Engineer: The target is the ATP synthase epsilon chain from Clostridiaceae, or possibly one domain of it. Its sequence is MANNIKLSILTPQKTFYVGDVKEIITRTVEGEIGILPNHTDLVAFLTPTETILVEEDGSRKKVFTSTGILNVGESEVSFMCDASEWPDEIDIQRAETAKERAEKRLKTSNNIDVKRAELSLSRALARIKTKND

The starting binder is a nanobody, numbered sequentially rather than by an antibody scheme: QVQLQESGGGLVQPGGSLRLSCAASGDFFRVALVGWYRQAPGHQRELVAVKFGRRIIFYTESVKGRFTISRDNARKMVYLQMNSLKPEDTAVYYCNAVRASSGRPPDDDNEYWGQGTQVTVSS

Predicted complex (target, then binder):
């Protein structure tokens, strides 16, 4: 009857979040995923995105989550992210600059540089969306 | 409130073993996440191991296969079993506990630290 997810978000340096939520919306290499209580067990690779936490009262919190590992269990979910940031921690000017640099590289890059530039763009866009949304 | 007190540190030779203990007092059953951090002189404190609910969700790469975190709710204890110790493991080790706190980062109201216990690995 407990219909909450026990969620932790960690980076290598700290615990970023520990709490109970009703739903998690995030992104993996397989695409966007919504996680509800009693979701099937799953291990997936995260991609940079605005992650949405739906709290018990129905309110939505936004958090930037970068690449990492998502572990989904029956009532417990954990993120081990390379980085995670609340909207007020995001420096929008630095994110916009990173976006512009990545876009320029994509216009001039060969195949090897394209993947690095695409990841950099993905991180920048996710930060911008998290800050502005 | 939760108070944490570590014990079990000391001097050990390379290849030896130690078991760190962290005794909790107060409302330990509401603690959702327990962990061990370490800090060597001149370095940032780093995460070593984390247990969240029933799952161990993290070991830092340098300790995998050698260290084991565990939790005993009945005795209000957190442990770190350290085997095959190396000089690089020399540090002050801190016990960490976090209560669930929806929608906000850990802070003084929901995150607790021990005072630390010294582990020294020397030949």
């Amino acid at each position: 009857m407990a219909n909450n997810i026990k969620l932790s978000i960690l980076t290598p340096q700290k615990t970023f979040y520990v709490g109970d939520v009703k739903e998690i919306i995030t992104r993996t290499v397989e695409g966007e995923i919504g996680i509800l209580p009693n979701h099937t067990d799953l291990v997936a690779f995260l991609t940079p995105t605005e992650t949405i936490l739906v709290e018990e009262d129905g309110s939505r919190k936004k958090v930037f989550t970068s690449t990492g590992i998502l572990n989904v269990g029956e009532s417990e979910v954990s993120f081990m992210c390379d980085a995670s940031e609340w909207p007020d921690e995001i420096d929008i000017q630095r994110a916009e600059t990173a976006k512009e640099r990545a876009e320029k590289r994509l216009k001039t890059s060969n195949n090897i540089d394209v993947k690095r530039a695409e990841l950099s763009l993905s991180r920048a866009l996710a930060r911008i969306k998290t800050k502005n949304d | 409130q939760v108070q944490l007190q570590e014990s079990g540190g000391g001097l050990v030779q390379p290849g030896g073993s130690l078991r760190l203990s962290c005794a909790a007092s107060g409302d330990f059953f509401r603690v959702a996440l327990v962990g061990w951090y370490r800090q060597a002189p001149g370095h940032q404190r780093e995460l070593v191991a984390v247990k969240f609910g029933r799952r161990i969700i993290f070991y830092t790469e340098s300790v995998k296969g050698r260290f084991t975190i565990s939790r005993d709710n009945a005795r209000k204890m957190v442990y770190l079993q350290m085997n095959s110790l190396k000089p690089e493991d020399t540090a002050v080790y801190y016990c960490n506990a976090v209560r669930a706190s929806s929608g906000r980062p850990p802070d003084d109201d929901n995150e607790y630290w021990g005072q630390g216990t010294q582990v020294t690995v020397s030949s």

Where does it sit?

Analyst: Mainly on a surface of beta strands. The binder's Leu33, Val50, Phe52 and Val98 cover a patch including target Leu10 and Val18, Phe58 rests on target Met80, and Ser101 pairs backbones with Val18. These structures and all the binding changes are computed predictions, not experimental observations.

Engineer: The first swap is Arg99→Pro in CDR3, where arginine only grazes target Val18. Is the predicted effect on affinity positive, negative, or null?

Analyst: Negative, and the model gives no reliable pose. Proline restricts the backbone and removes its hydrogen bond donor, so the loop may lose a shape it needs.

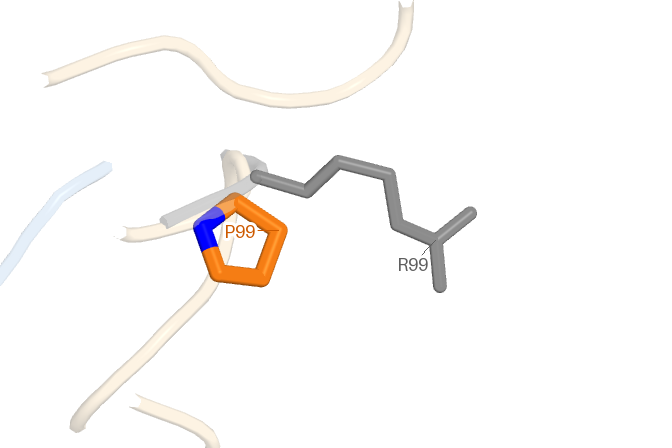
Arg99→Pro, with no target residue near enough to draw; close-ups show the old side chain in gray, the new one in orange and target residues in blue. In every panel, a dashed line is a polar contact in that particular model; a bond that most other predictions lack is treated as absent in the text.

Engineer: Leu33 in CDR1 lies against target Leu10 and Val18. Is Leu33→Ile predicted to be favourable or unfavourable for binding?

Analyst: Strongly unfavourable, with no dependable placement. Isoleucine is equally large but branches nearer the backbone, which suggests that shape matters on this hydrophobic patch.

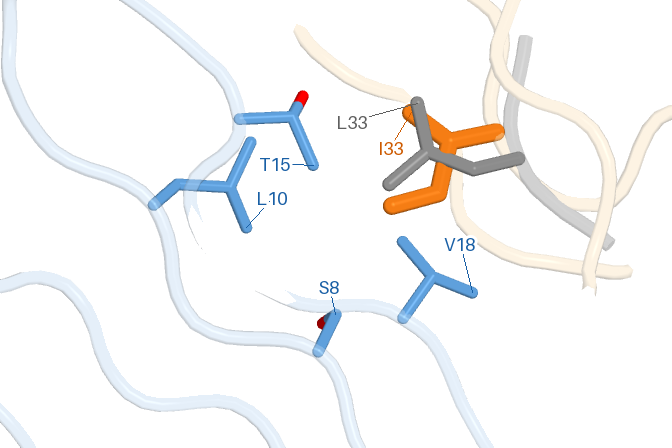
Leu33→Ile beside target Ser8, Leu10, Thr15 and Val18.

Engineer: Judge Leu33→Phe, replacing the same leucine: does predicted binding drop?

Analyst: Yes, it drops steeply, and the pose is uncertain. The ring may be too bulky. With both replacements hydrophobic, greasiness alone seems insufficient here.

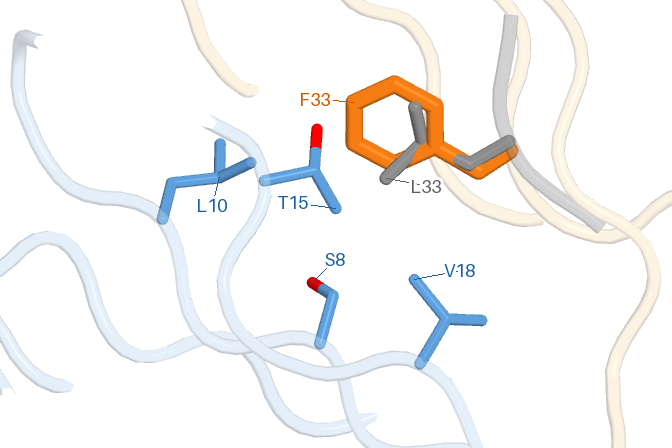
Leu33→Phe with target Ser8, Leu10, Thr15 and Val18.

Engineer: Ser102 in CDR3 brushes target Tyr17 through Asp20, and Glu55. Is Ser102→Thr predicted to strengthen or weaken binding?

Analyst: Predicted to weaken it. No trustworthy pose emerges, so I can only suggest that the added methyl crowds the loop.

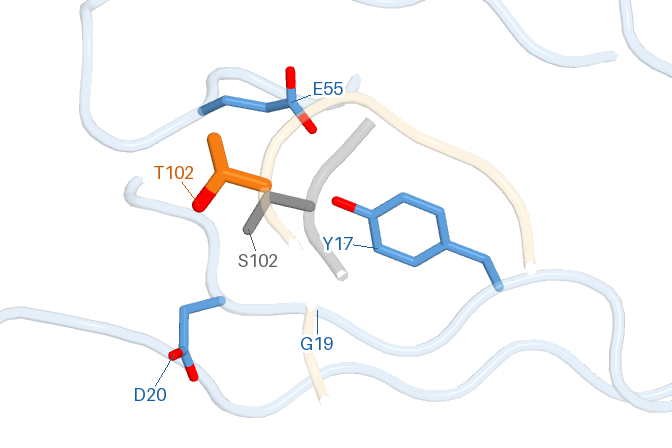
Ser102→Thr near target Tyr17, Gly19, Asp20 and Glu55.

Engineer: Phe52 in CDR2 lies across target Lys6, Leu7 and Ser8. After Phe52→Asn, how well is this binder expected to bind?

Analyst: Probably less well than before, and its placement is unresolved. A small polar amide presumably cannot cover the strand as a broad ring does.

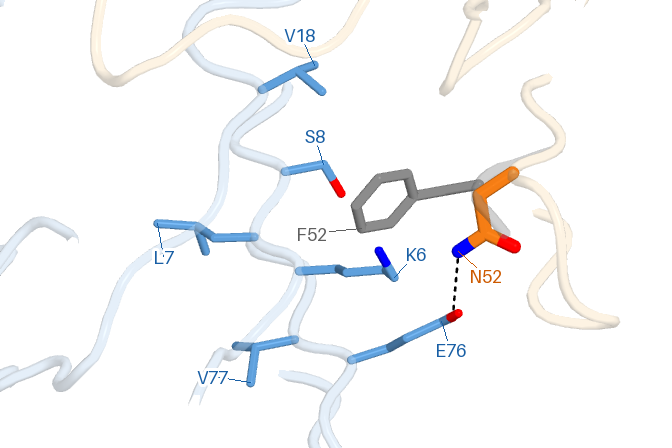
Phe52→Asn by target Lys6, Leu7, Ser8 and Val18.

Engineer: If we make Phe52→Leu at that same contact, do we lose predicted affinity?

Analyst: Yes, it falls sharply, again without a reliable pose. Leucine stays hydrophobic yet fares worse than asparagine, so the ring's flat shape may be what counts.

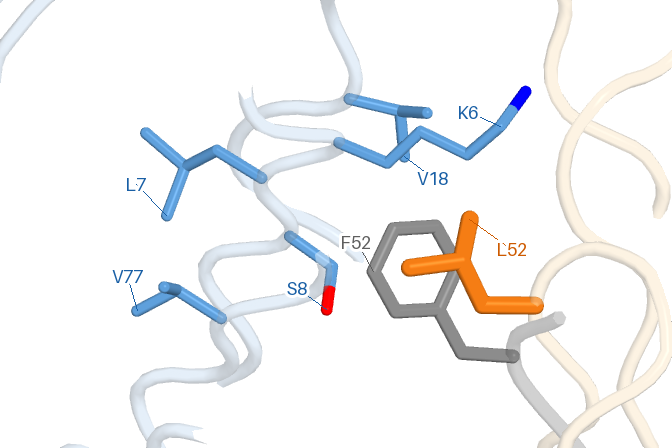
Phe52→Leu alongside target Lys6, Leu7, Ser8 and Val18.

Engineer: Back to Ser102 and its light contacts around target Asp20. Is the computed effect of Ser102→Tyr positive, negative, or null?

Analyst: Negative, and the model cannot place the binder with confidence. Like threonine, tyrosine keeps a hydroxyl but adds bulk, so space may be limited.

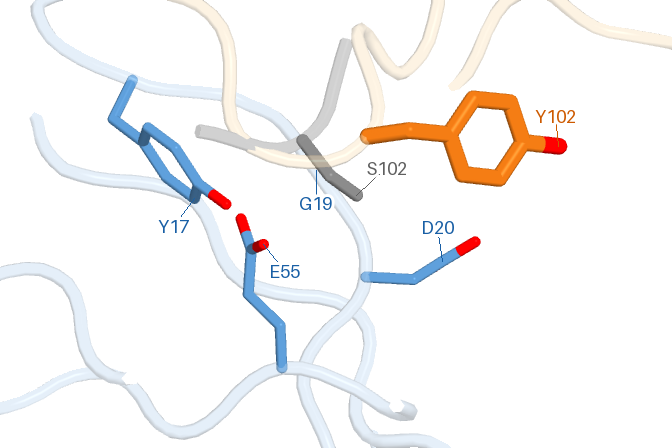
Ser102→Tyr with target Tyr17, Gly19, Asp20 and Glu55.

Engineer: Ser101 in CDR3 hydrogen bonds to target Val18, backbone to backbone. Is Ser101→Val favourable or unfavourable in the prediction?

Analyst: Favourable, making this the best design so far. The backbone bond remains, and the binder's Ala100 now nestles against Val18. Valine prefers an extended backbone, so it plausibly steadies this segment along the target strand.

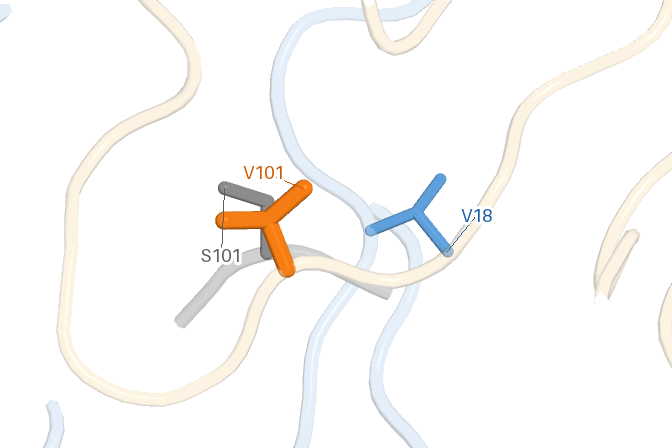
Ser101→Val next to target Val18.

Engineer: With Val101 carried forward, judge Ala100→Ile, replacing the alanine that touches target Val18. Does modelled binding drop?

Analyst: Yes, heavily, and no credible pose remains. Alanine's methyl probably fits a narrow gap, where isoleucine would push the paired backbones apart.

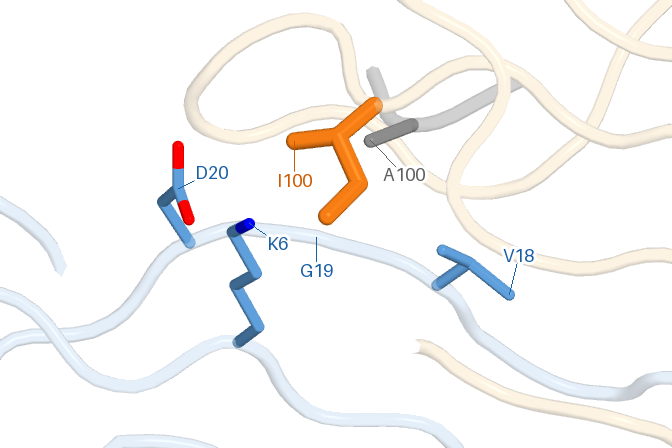
Ala100→Ile among target Lys6, Val18, Gly19 and Asp20.

Engineer: Arg99 still makes only glancing contact with target Val18. Is Arg99→Tyr predicted to strengthen or weaken binding?

Analyst: Predicted to weaken it greatly, with the pose in doubt. So faint a contact doesn't explain this. Since proline also costs, arginine may support the loop's own structure.

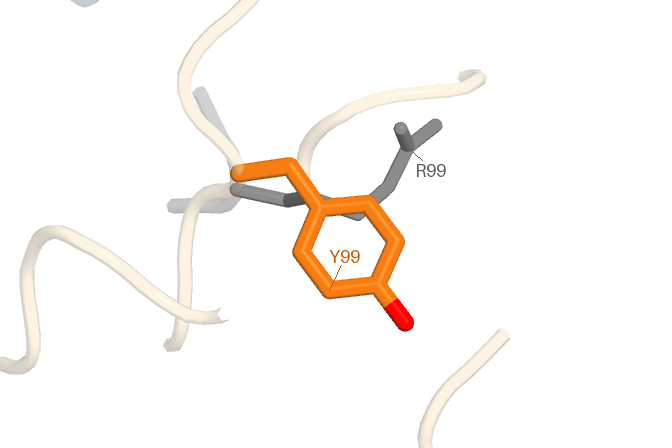
Arg99→Tyr, with no target residue close enough to show.

Engineer: Phe58 in CDR2 rests on target Met80. After Phe58→Glu, how well is the binder predicted to bind?

Analyst: Probably better than before, and this becomes the best design so far. Glu58 lies against both Leu10 and Met80. Elsewhere, the binder's Leu47 reaches Leu10, Arg54 hydrogen bonds through backbone to target Glu76, and Arg55 forms a salt bridge with target Asp41. Binder Leu33 leaves Leu10, and Ile57 leaves target Ser78.

The interface seems to reseat. Glutamate's carbon stem can still cover hydrophobic residues, while its charged tip may suit the nearby polar Asn71 and Ser78 of the target.

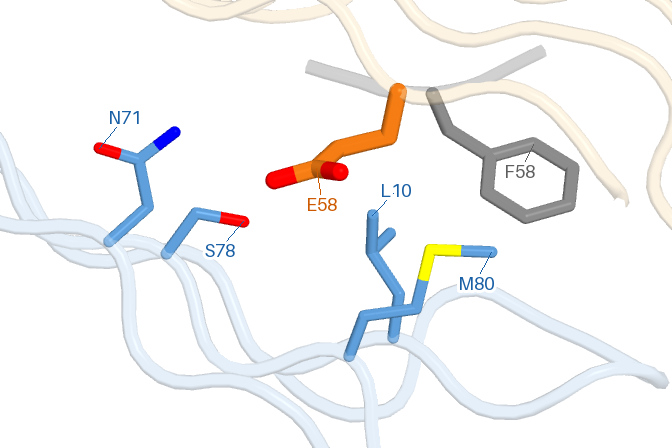
Phe58→Glu with target Leu10, Asn71, Ser78 and Met80.

Engineer: In the design with Val101 and Glu58, Ser102 hydrogen bonds to the backbone of target Asp20. If we make Ser102→Thr here, do we lose predicted affinity?

Analyst: Yes, it falls. Threonine keeps that bond, but the binder's Gly103 loses its backbone hydrogen bond to target Tyr17. The methyl likely nudges the neighbouring backbone, consistent with both earlier swaps at this position.

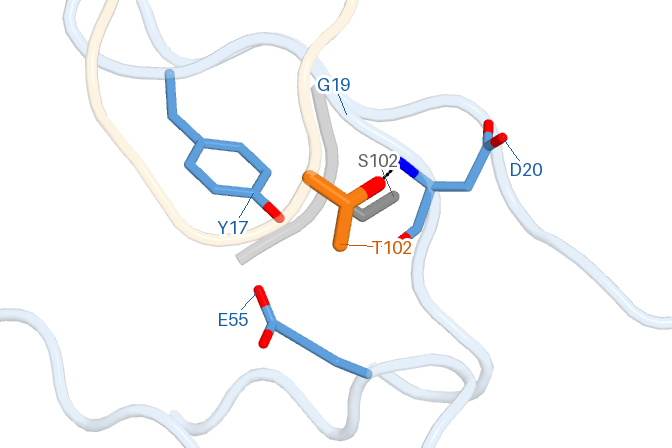
Ser102→Thr in the Val101 and Glu58 design, near target Tyr17, Gly19, Asp20 and Glu55.

Engineer: Arg55 in CDR2 forms salt bridges with target Asp41 and Glu74, plus a backbone hydrogen bond to Glu76. Is the modelled effect of Arg55→Lys positive, negative, or null?

Analyst: Essentially null, so arginine stays. Lysine lies against Glu74 and keeps that salt bridge and the backbone bond, though not the Asp41 bridge. A flexible positive side chain seems sufficient for this acidic patch.

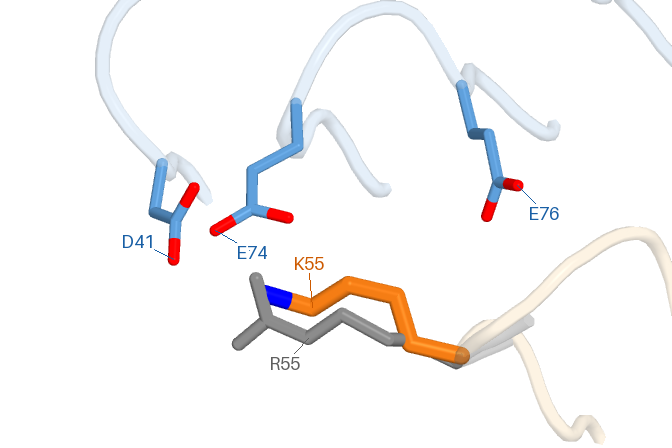
Arg55→Lys facing target Asp41, Glu74 and Glu76.

Engineer: Is Arg55→Phe, at those same acidic contacts, predicted to be favourable or unfavourable?

Analyst: Very unfavourable. The ring leans on Glu74 and Glu76 and the backbone bond survives, but both salt bridges vanish. In CDR3, Ala100 also parts from target Val18, and Ser102 from Asp20. Set beside lysine, this suggests the positive charge helps hold the whole binder in position.

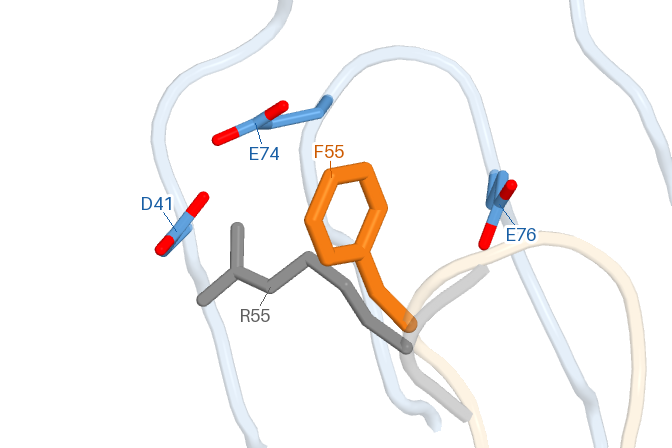
Arg55→Phe facing target Asp41, Glu74 and Glu76.

Engineer: Asn110 in CDR3 has no lasting contact with the target. Judge Asn110→Thr: does predicted binding drop?

Analyst: No, it climbs, giving a new best design so far. Threonine makes no consistent contact either, so the interface doesn't explain the gain. An effect on the loop's conformation is possible.

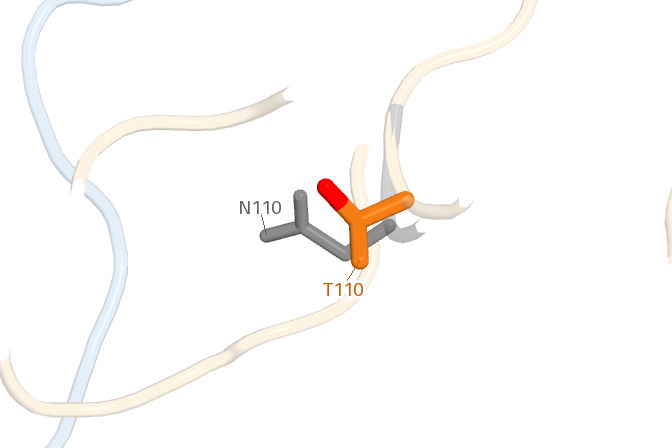
Asn110→Thr, with no target residue within drawing range.

Engineer: We now carry Val101, Glu58 and Thr110, with Val101 pairing backbones with target Val18. Is Val101→Ile predicted to strengthen or weaken binding?

Analyst: Predicted to weaken it. The pairing persists, but the binder's Arg55 trades its salt bridges with target Asp41 and Glu74 for a hydrogen bond to Asn71. Isoleucine also favours strands, so its extra carbon may be shifting the binder. Valine appears to balance shape and size.

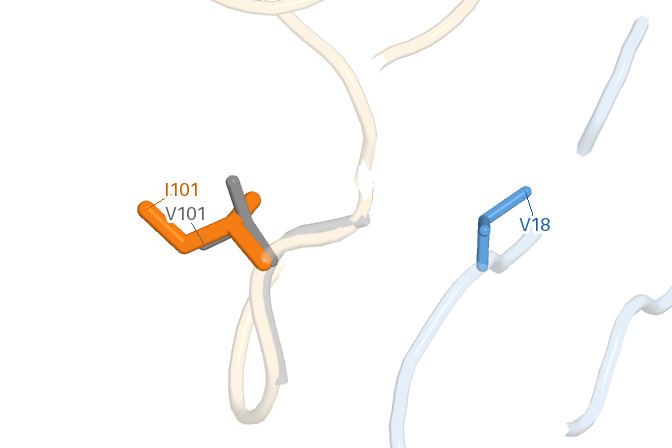
Val101→Ile next to target Val18.

Engineer: Gly103 in CDR3 makes a backbone hydrogen bond to target Tyr17. After Gly103→Ala, what binding is expected?

Analyst: Probably much poorer than before. That bond goes, alanine merely skims target Tyr17, Glu55 and Trp86, and the binder's Arg55 loses its bridge to Glu74. Glycine can adopt backbone angles that other residues resist, and this loop may need them.

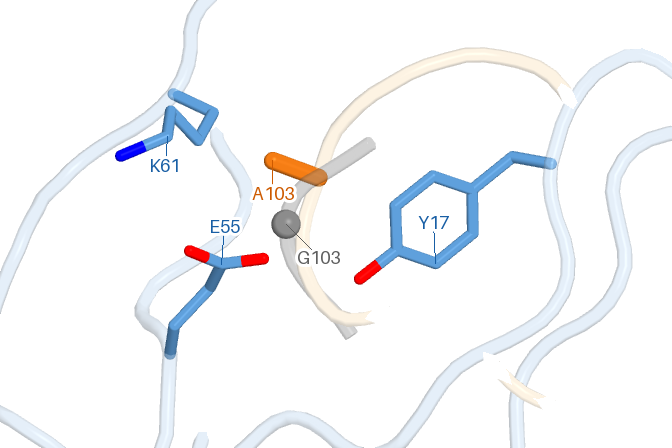
Gly103→Ala near target Tyr17, Glu55 and Lys61.

Engineer: Phe52 still covers target Lys6, Leu7 and Ser8. If we make Phe52→Gln, do we lose affinity in the model?

Analyst: Yes, it falls. Glutamine hydrogen bonds to the backbones of Lys6 and Ser8 and to Ser8's side chain. Binder Tyr37 gains contact with target Gln13, and Leu47 with Met80. Binder Ile56 adds a backbone bond to target Glu76 but comes off Val77 and Ser78. The new hydrogen bonds apparently cannot repay the lost packing, and, as with asparagine and leucine, the missing ring is the likely cause.

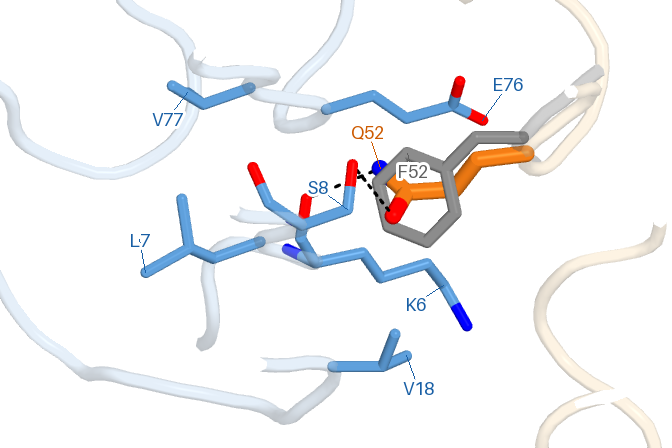
Phe52→Gln among target Lys6, Leu7, Ser8, Glu76 and Val77.

Engineer: Which design comes out best overall?

Analyst: The one combining Ser101→Val, Phe58→Glu and Asn110→Thr. It is predicted to bind far better than the start, with a confidently modelled interface. Its sequence is QVQLQESGGGLVQPGGSLRLSCAASGDFFRVALVGWYRQAPGHQRELVAVKFGRRIIEYTESVKGRFTISRDNARKMVYLQMNSLKPEDTAVYYCNAVRAVSGRPPDDDTEYWGQGTQVTVSS

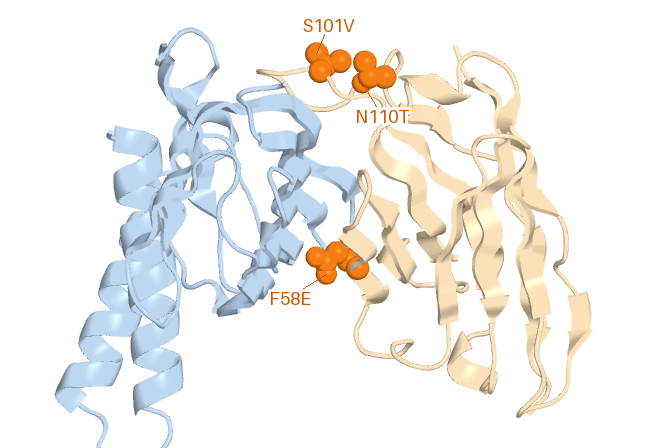
The final complex, with the target in pale blue, the binder in pale orange and side chains that differ from the start as orange spheres.

Engineer: What does this target want from a binder?

Analyst: The predictions favour three features. One is closely fitted cover for the target's strands: Leu33 on Val18, Val50 on Leu10, and an aromatic Phe52 over Lys6 through Ser8. Ile56 adds packing on Val77 and Ser78, while framework Tyr37 and Leu47 meet the stretch from Leu10 to Thr15.

Another is a compact CDR3 along target Tyr17 through Asp20, with small Ala100, strand-favouring Val101, hydrogen-bonding Ser102 and flexible Gly103. Arg99 and Thr110 are preferred too, although direct contacts don't say why.

The third is matched polar chemistry in CDR2. Position 55 wants arginine or lysine by the target's acidic residues, where Arg54 also bridges to Glu74. Position 58 suits glutamate, which in the final model lies on target Leu10 and Met80 and hydrogen bonds to Asn71 and Ser78.

The predictions argue against reshaping Leu33, removing the Phe52 ring, losing the charge at 55, putting proline or tyrosine at 99, or enlarging any of the four residues from Ala100 to Gly103.